Side-chain replacements in a minibinder against a methyltransferase type 11 domain-containing protein

The target, from Paramormyrops kingsleyae, possibly one domain of the full protein: MHQLATKRVKELIACGKVTLHHGNVAAMPIPDNSVDKVYHCNCYYFWPDLREGSQEILRVMKSGAVMVTTLRLQSLVYAASRGAIPPRNWHPDTYMEALQASRFTNVHMEEMTDRGINFQAIFATAYK

The starting minibinder, 63 residues long: QELSFEEAIEYIGSKNKGQAKFFRKQIEEAIGEDPSKWRVEIVEIKNEGENIPPRFILFFKKV

The predicted pose of the binder on its target:
């Protein structure tokens, strides 16, 4: 691979634009119906209210947009057993129920493998 | 606060190593071959408890 081509690929990635906000999952500074995809990992079990967070994310998603949530269930079970995460909201079933109650559709979980590491991906669609 | 994708990943990694590597992969997969067609909003969520790393959520906007 040419040294110049490698440098150009890195420069293209480095020139991408990311806006960073400090916020609350229940009140994000993002306009209604503006987002095409959402991704987070290892996140939801720290939200104070799963339904409020889910509803706020739904607000910013365009109709037909998909949210992907990834987690490692084995790590969550272990962390919960040690009291290292909040006890009420960590189970993925609880999160998926909150998504359904917040009117996300096609809510389902798939088992995934990346480089020998197993994890789970939860998919939810904003049908509005 | 506008950042490049790489600067954003470095910032996230300084606060939460566990998220940074997954975010790099997701950004690369979502923007694919044309980063100029995508904008990313990152929301940093601080937890109220002590010593709990912040969590980040990625929002992708096609331009």
């Amino acid at each position: 691979m040419h040294q110049l081509a490698t440098k150009r690929v890195k420069e293209l990635i480095a020139c991408g634009k990311v806006t960073l906000h400090h916020g609350n999952v229940a009140a994000m500074p993002i306009p209604d119906n503006s987002v095409d995809k959402v991704y987070h990992c290892n996140c939801y079990y720290f939200w104070p209210d799963l339904r409020e967070g889910s509803q706020e994310i739904l607000r910013v998603m365009k109709s037909g947009a998909v949210m992907v949530t990834t987690l490692r269930l084995q790590s969550l079970v272990y962390a919960a057993s040690r009291g290292a995460i909040p006890p009420r909201n960590w189970h993925p079933d609880t999160y998926m129920e909150a998504l359904q109650a917040s009117r996300f559709t096609n809510v389902h979980m798939e088992e995934m493998t990346d480089r020998g590491i197993n994890f789970q991906a939860i998919f939810a669609t904003a049908y509005k | 606060q506008e950042l490049s994708f790489e600067e954003a990943i470095e910032y996230i990694g300084s606060k939460n190593k566990g998220q940074a590597k997954f975010f790099r992969k997701q950004i690369e997969e979502a923007i694919g071959e044309d980063p100029s067609k995508w904008r990313v909003e990152i929301v940093e969520i601080k937890n109220e408890g002590e010593n709990i790393p912040p969590r980040f959520i990625l929002f992708f906007k096609k331009v």

The site offers two strands for backbone pairing: the binder's first strand runs along target K17 to G23, and its second along target D36 to Y39. Binder side chains cover a hydrophobic patch that includes target M28, I30, V35 and V38. The first helix lies over target V18 and L20, and the second over target Y39 and C41, reaching D114. Nothing here is measured; structures and outcomes alike are computed. Each variant is made from, and compared with, the best design so far, called the parent sequence.

1. With F to L at position 5, I to F at position 42 and I to A at position 57, the binder is predicted to bind less readily. Binder I57 fits against target H40, C43 and W47, whereas alanine only grazes the target. Binder F42 also loses target V18, and L5 loses target G16. Poorer hydrophobic packing is the likely cost, though no single replacement can be blamed.

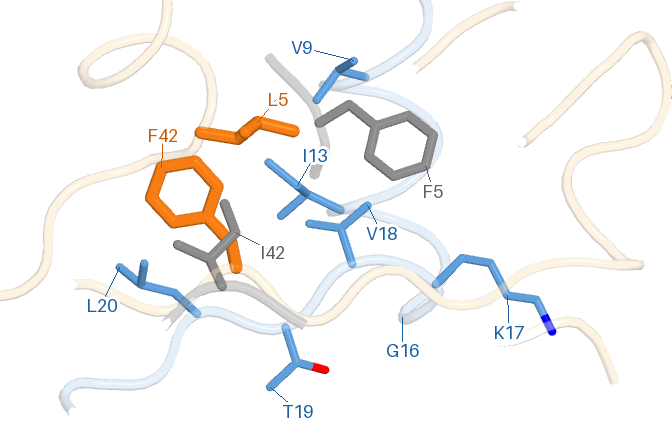
I to F at position 42 and F to L at position 5, with old side chains gray, new ones orange, and target residues including I13, V18 and L20 blue. These views use one predicted model apiece and draw its polar contacts as dashes; the description keeps to bonds found in a majority of the models.

2. E to K at position 41 with E to M at position 44 is a predicted loss for binding. The glutamates' hydrogen bonds to target H21 and H22 disappear, and K41 bonds to the backbone of target P29 instead. The strand slips, pairing position 44 with target T19 and H21 rather than H21 and G23. The histidines may prefer carboxylate partners.

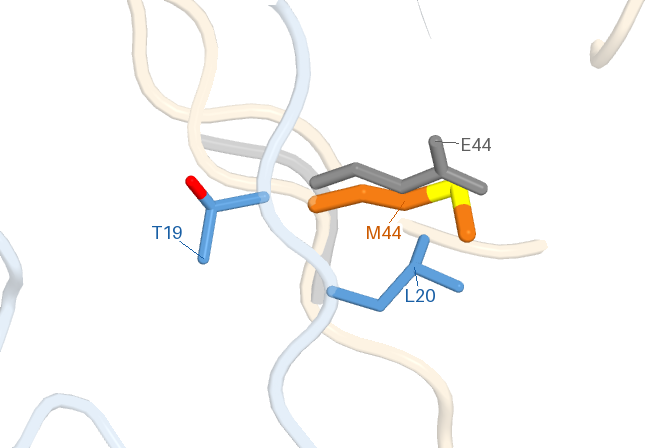
E to M at position 44 beside target T19 and L20, with the old binder laid onto the new pose.

3. K to R at position 25 and K to R at position 62: a better binder, by prediction. R25 keeps the salt bridge to target D114, although it lies near the like charge of target R115, and position 62 still bonds to target D36 through its backbone. Arginine's broad guanidinium may suit the aspartate better, but the contacts do not clearly explain the gain. Both arginines enter the parent sequence.

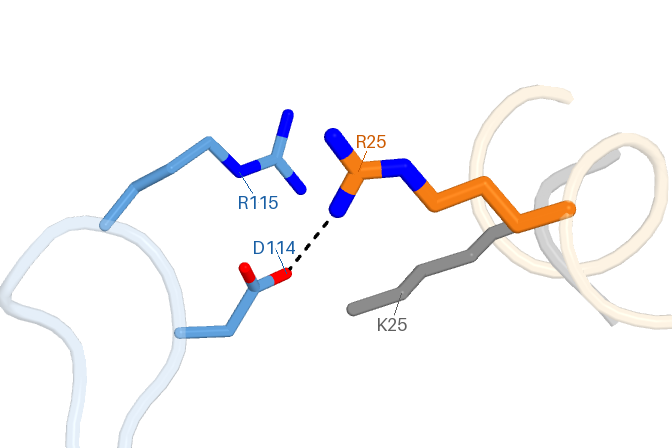
K to R at position 25 beside target D114 and R115.

4. Under A to E at position 30, I to Y at position 31 and I to W at position 45, the predicted affinity moves downward. E30 gains a salt bridge to target K37, W45 touches target W47 as well as V25, and position 31 has no stable contact either way. These apparent additions leave the loss unexplained.

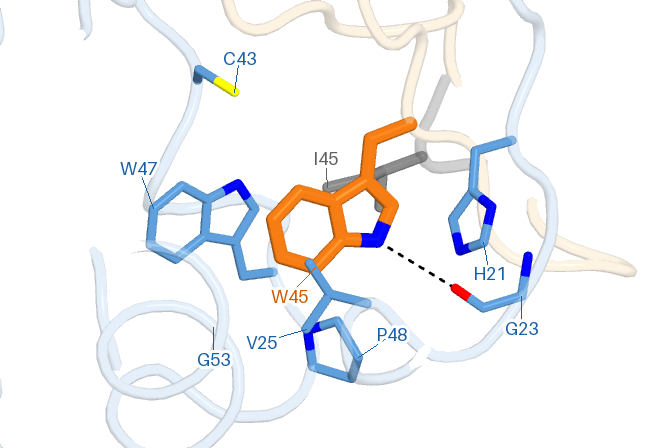
I to W at position 45 near target V25, C43 and W47.

5. Given F to I at position 23, R to Q at position 55 and R to K at position 62, the binder is expected to engage less readily. Positions 23 and 62 keep their partners, target Y39 and D36. Q55 hydrogen-bonds to target W47 but gives up arginine's bond to the target N42 backbone and its packing against F46, and the pose shifts. Glutamine may lack the necessary reach.

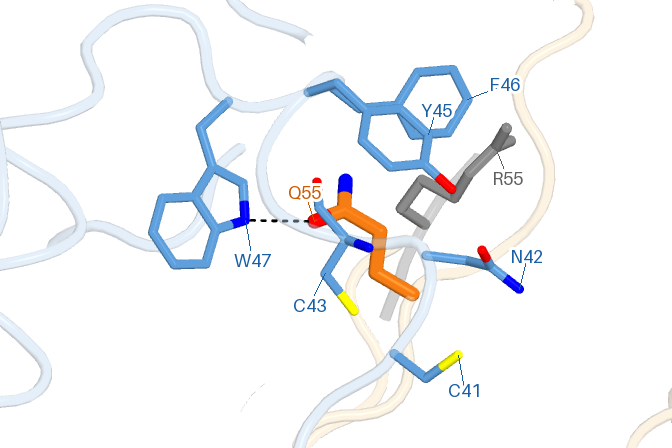
R to Q at position 55 among target N42, C43, F46 and W47.

6. I to R at position 42 with I to M at position 57 is a large loss for modelled binding. M57 keeps all of isoleucine's partners. R42, however, abandons target V18 and L20 for P29 and I30, and its backbone pairing with target T19 and H21 goes as the binder moves. A charge seems poorly suited to this nonpolar seat.

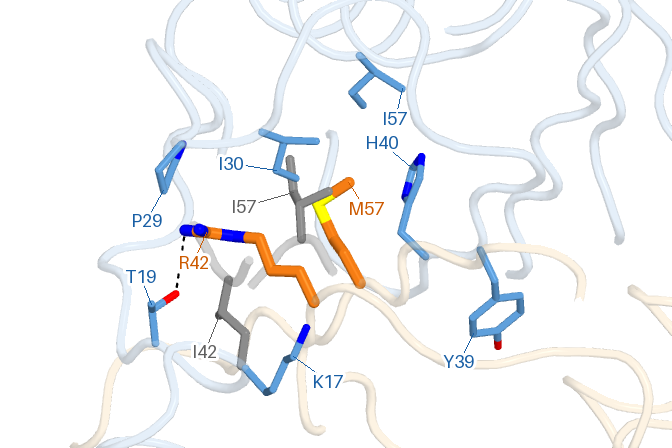
I to M at position 57 and I to R at position 42, with target T19, P29, I30 and H40.

7. Q to I at position 1, S to Y at position 4 and V to D at position 40: a far worse binder in the prediction. In a shifted pose, position 1 loses its backbone bond to target L20, while Y4 finds target L12, K17 and V18. D40 stays paired but no longer covers target V18. Placing a carboxylate beside that hydrophobic residue probably carries a desolvation cost.

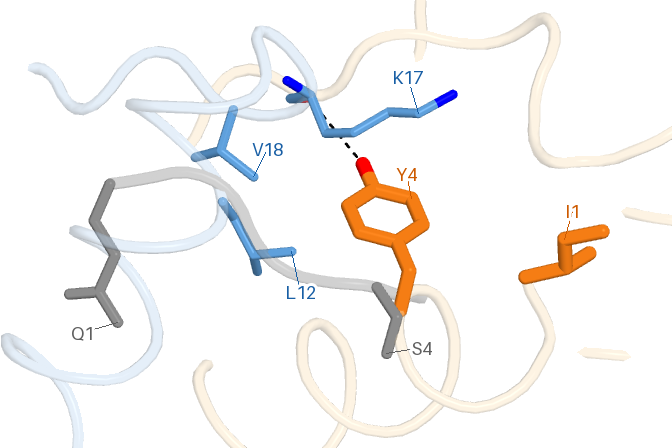
S to Y at position 4 and Q to I at position 1, with target L12, K17 and V18 and the old binder laid onto the new pose.

8. Under E to I at position 6, E to Y at position 44 and R to N at position 62, the computed affinity falls sharply. Position 6 lets go of target I13, while N62 keeps the backbone bond to target D36. Y44 rests against target H21 and H22 without glutamate's hydrogen bond to H22, again suggesting that this polar contact matters.

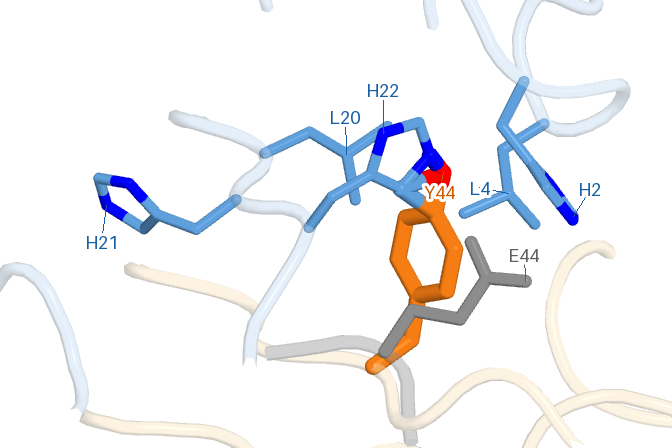
E to Y at position 44 near target L20, H21 and H22.

9. Carrying F to H at position 5 and L to E at position 58, the binder is predicted to bind far less readily. Position 5 moves from target K17 and V18 to I13 as the pose changes. E58 retains backbone pairing with target Y39 but loses leucine's packing against it. Both replacements bring polar groups to largely nonpolar surfaces, a plausible penalty.

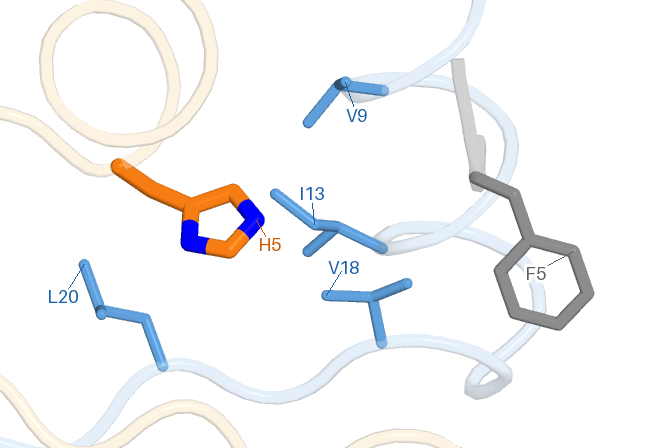
F to H at position 5 near target I13 and V18, with the old binder laid onto the new pose.

10. R to Y at position 55 with F to Y at position 59 is a loss for predicted binding. Y55 lies against target C43, F46 and W47 but lacks the bond to the N42 backbone. Y59 keeps target M28, I30, V35, V38 and V60 as neighbours, bringing a hydroxyl among them. Either the missing bond or that hydroxyl could be responsible.

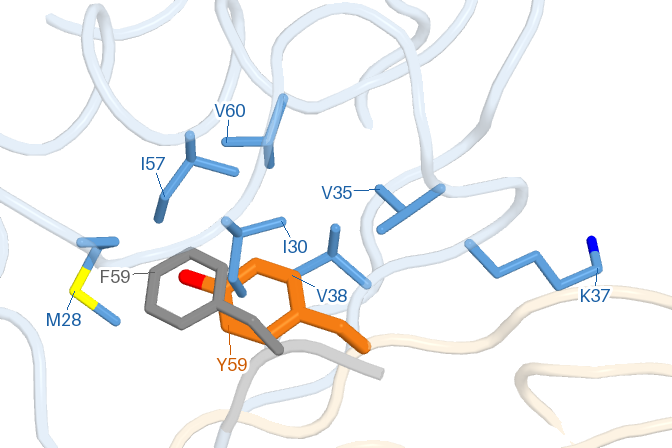
F to Y at position 59 among target M28, I30, V35, V38 and V60.

11. E to Y at position 44 and R to Q at position 62: a far worse binder, as modelled. The backbone bond to target D36 survives, while Y44 turns to target L20 and again lacks the H22 hydrogen bond. Suspicion falls on the tyrosine, although both variants containing it also remove binder R62.

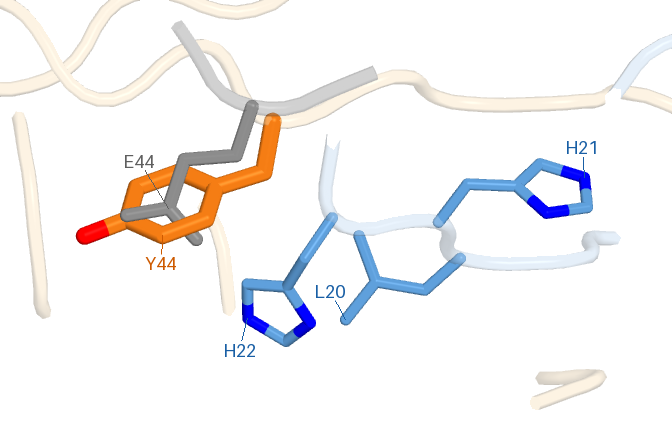
E to Y at position 44 beside target L20, H21 and H22.

12. Under F to L at position 5, F to M at position 23 and R to Q at position 55, the expected affinity declines. L5 loses phenylalanine's hold on target K17 and V18, while M23 still meets target Y39. This time Q55 retains target F46, so the missing bond to the target N42 backbone is the common thread at position 55, and a possible cause.

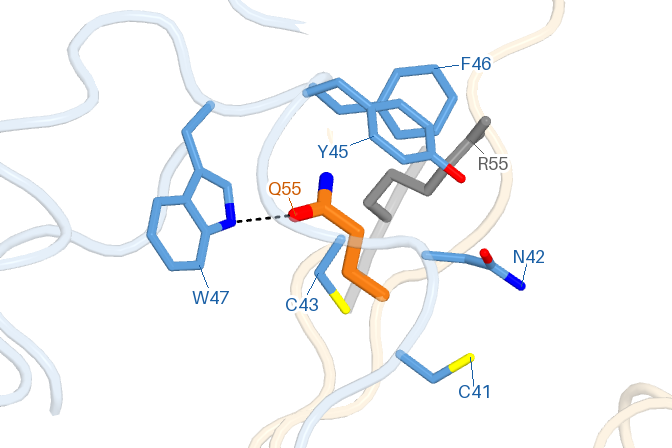
R to Q at position 55 near target N42, C43, F46 and W47.

13. With L to F at position 3, A to E at position 8 and L to T at position 58, the modelled binder attaches less readily. Position 3 exchanges backbone bonds to target K17 and V18 for packing against L20. E8 loses alanine's contact with target V18, and T58 pairs with target Y39 without packing against it. Added polarity may again be the cost.

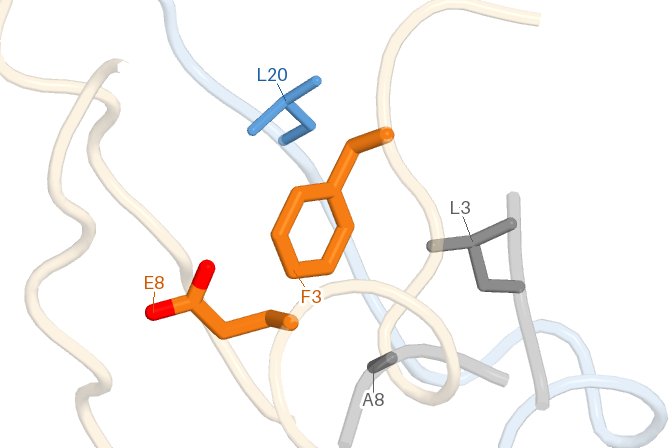
L to F at position 3 and A to E at position 8, with target L20 and the old binder laid onto the new pose.

14. L to W at position 3 with N to V at position 47 is a computed loss for binding. V47 touches target F46, as asparagine does. W3 settles against target L12 and V18, but the backbone bonds from binder positions 1 and 3 disappear. The extra aromatic surface apparently does not compensate in this pose.

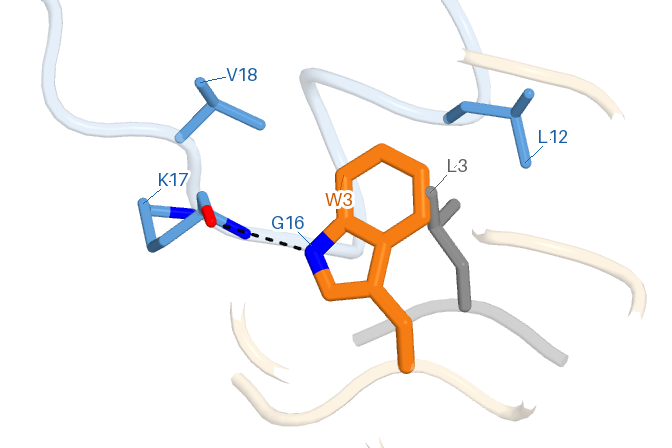
L to W at position 3 near target L12, K17 and V18, with the old binder laid onto the new pose.

15. F to Y at position 23, V to E at position 40 and I to T at position 42: a far worse predicted binder. Y23 adds packing against target H40 and C41 and a bond to the C41 backbone. Strand pairing holds, but E40 sets a charge against target V18, and T42 loses that contact. As in variant 7, polarity beside target V18 is the likely problem.

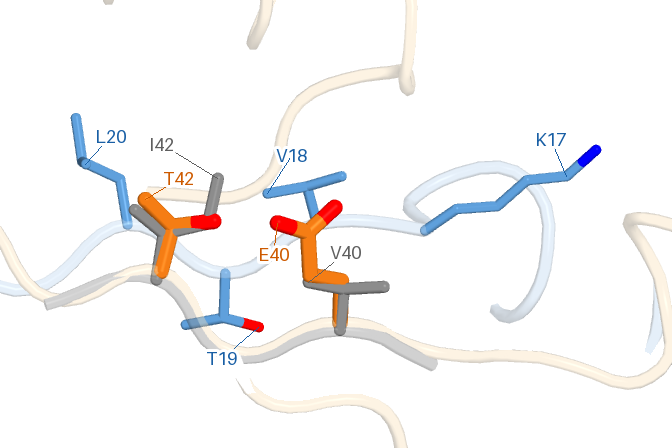
I to T at position 42 and V to E at position 40 along target K17, V18, T19 and L20.

16. Under Q to N at position 26, V to I at position 40 and I to L at position 42, the predicted affinity moves upward. Position 26 leaves target Y39 to hydrogen-bond with D114 and touch F119. The first strand slides by two residues: I40 disengages, while L42 covers target V18 and pairs with T19. The backbone bonds from binder positions 1 and 3 go, and binder E10 gains a salt bridge to target R8. Variant 2 slips similarly and loses, so the new helix contacts may matter more than the slide itself. All three replacements are kept, and none can be credited alone.

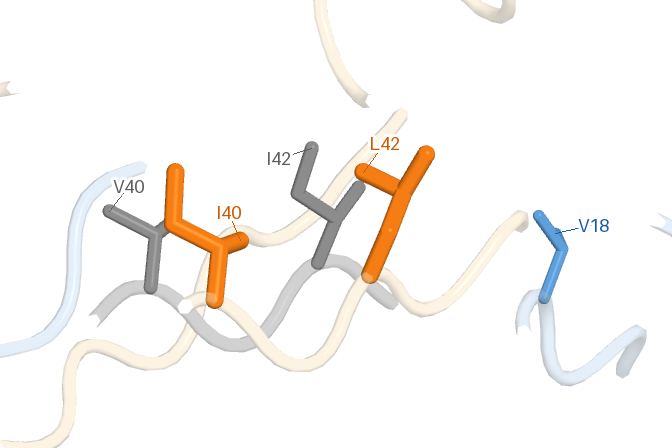
I to L at position 42 and V to I at position 40, with target V18 and the old binder laid onto the new pose.

The best design overall is variant 16, which also carries the arginines of variant 3: QELSFEEAIEYIGSKNKGQAKFFRRNIEEAIGEDPSKWRIELVEIKNEGENIPPRFILFFKRV

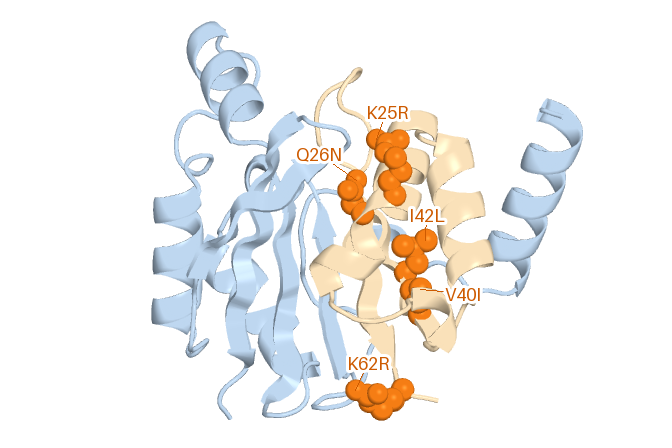
The whole final complex, with the target pale blue, the binder pale orange and side chains that differ from the start as orange spheres.

The predictions favor a binder that pairs with both target strands, finally through positions 42, 44 and 46 on one side and 58, 60 and 62 on the other. They favor nonpolar cover alongside that pairing: leucine or isoleucine at 42 over target V18, binder I57 against target V25, H40 and C43, and binder F59 in the patch around target M28 and V38. On the helices, the best design sets aromatic Y11 against target V9, L12 and I13, and F23 against target Y39.

The favored polar residues are glutamate at 44 near the target histidines, arginine at 55 reaching the target N42 backbone, and R25 with N26 facing target D114. Since every variant combines replacements, these preferences are inferences. The predictions argue against acids at 40, charged, polar or aromatic residues at 42, tyrosine at 44, polar residues at 58, aromatics at 3 and giving up binder F5. Additional contacts alone do not reliably improve predicted binding.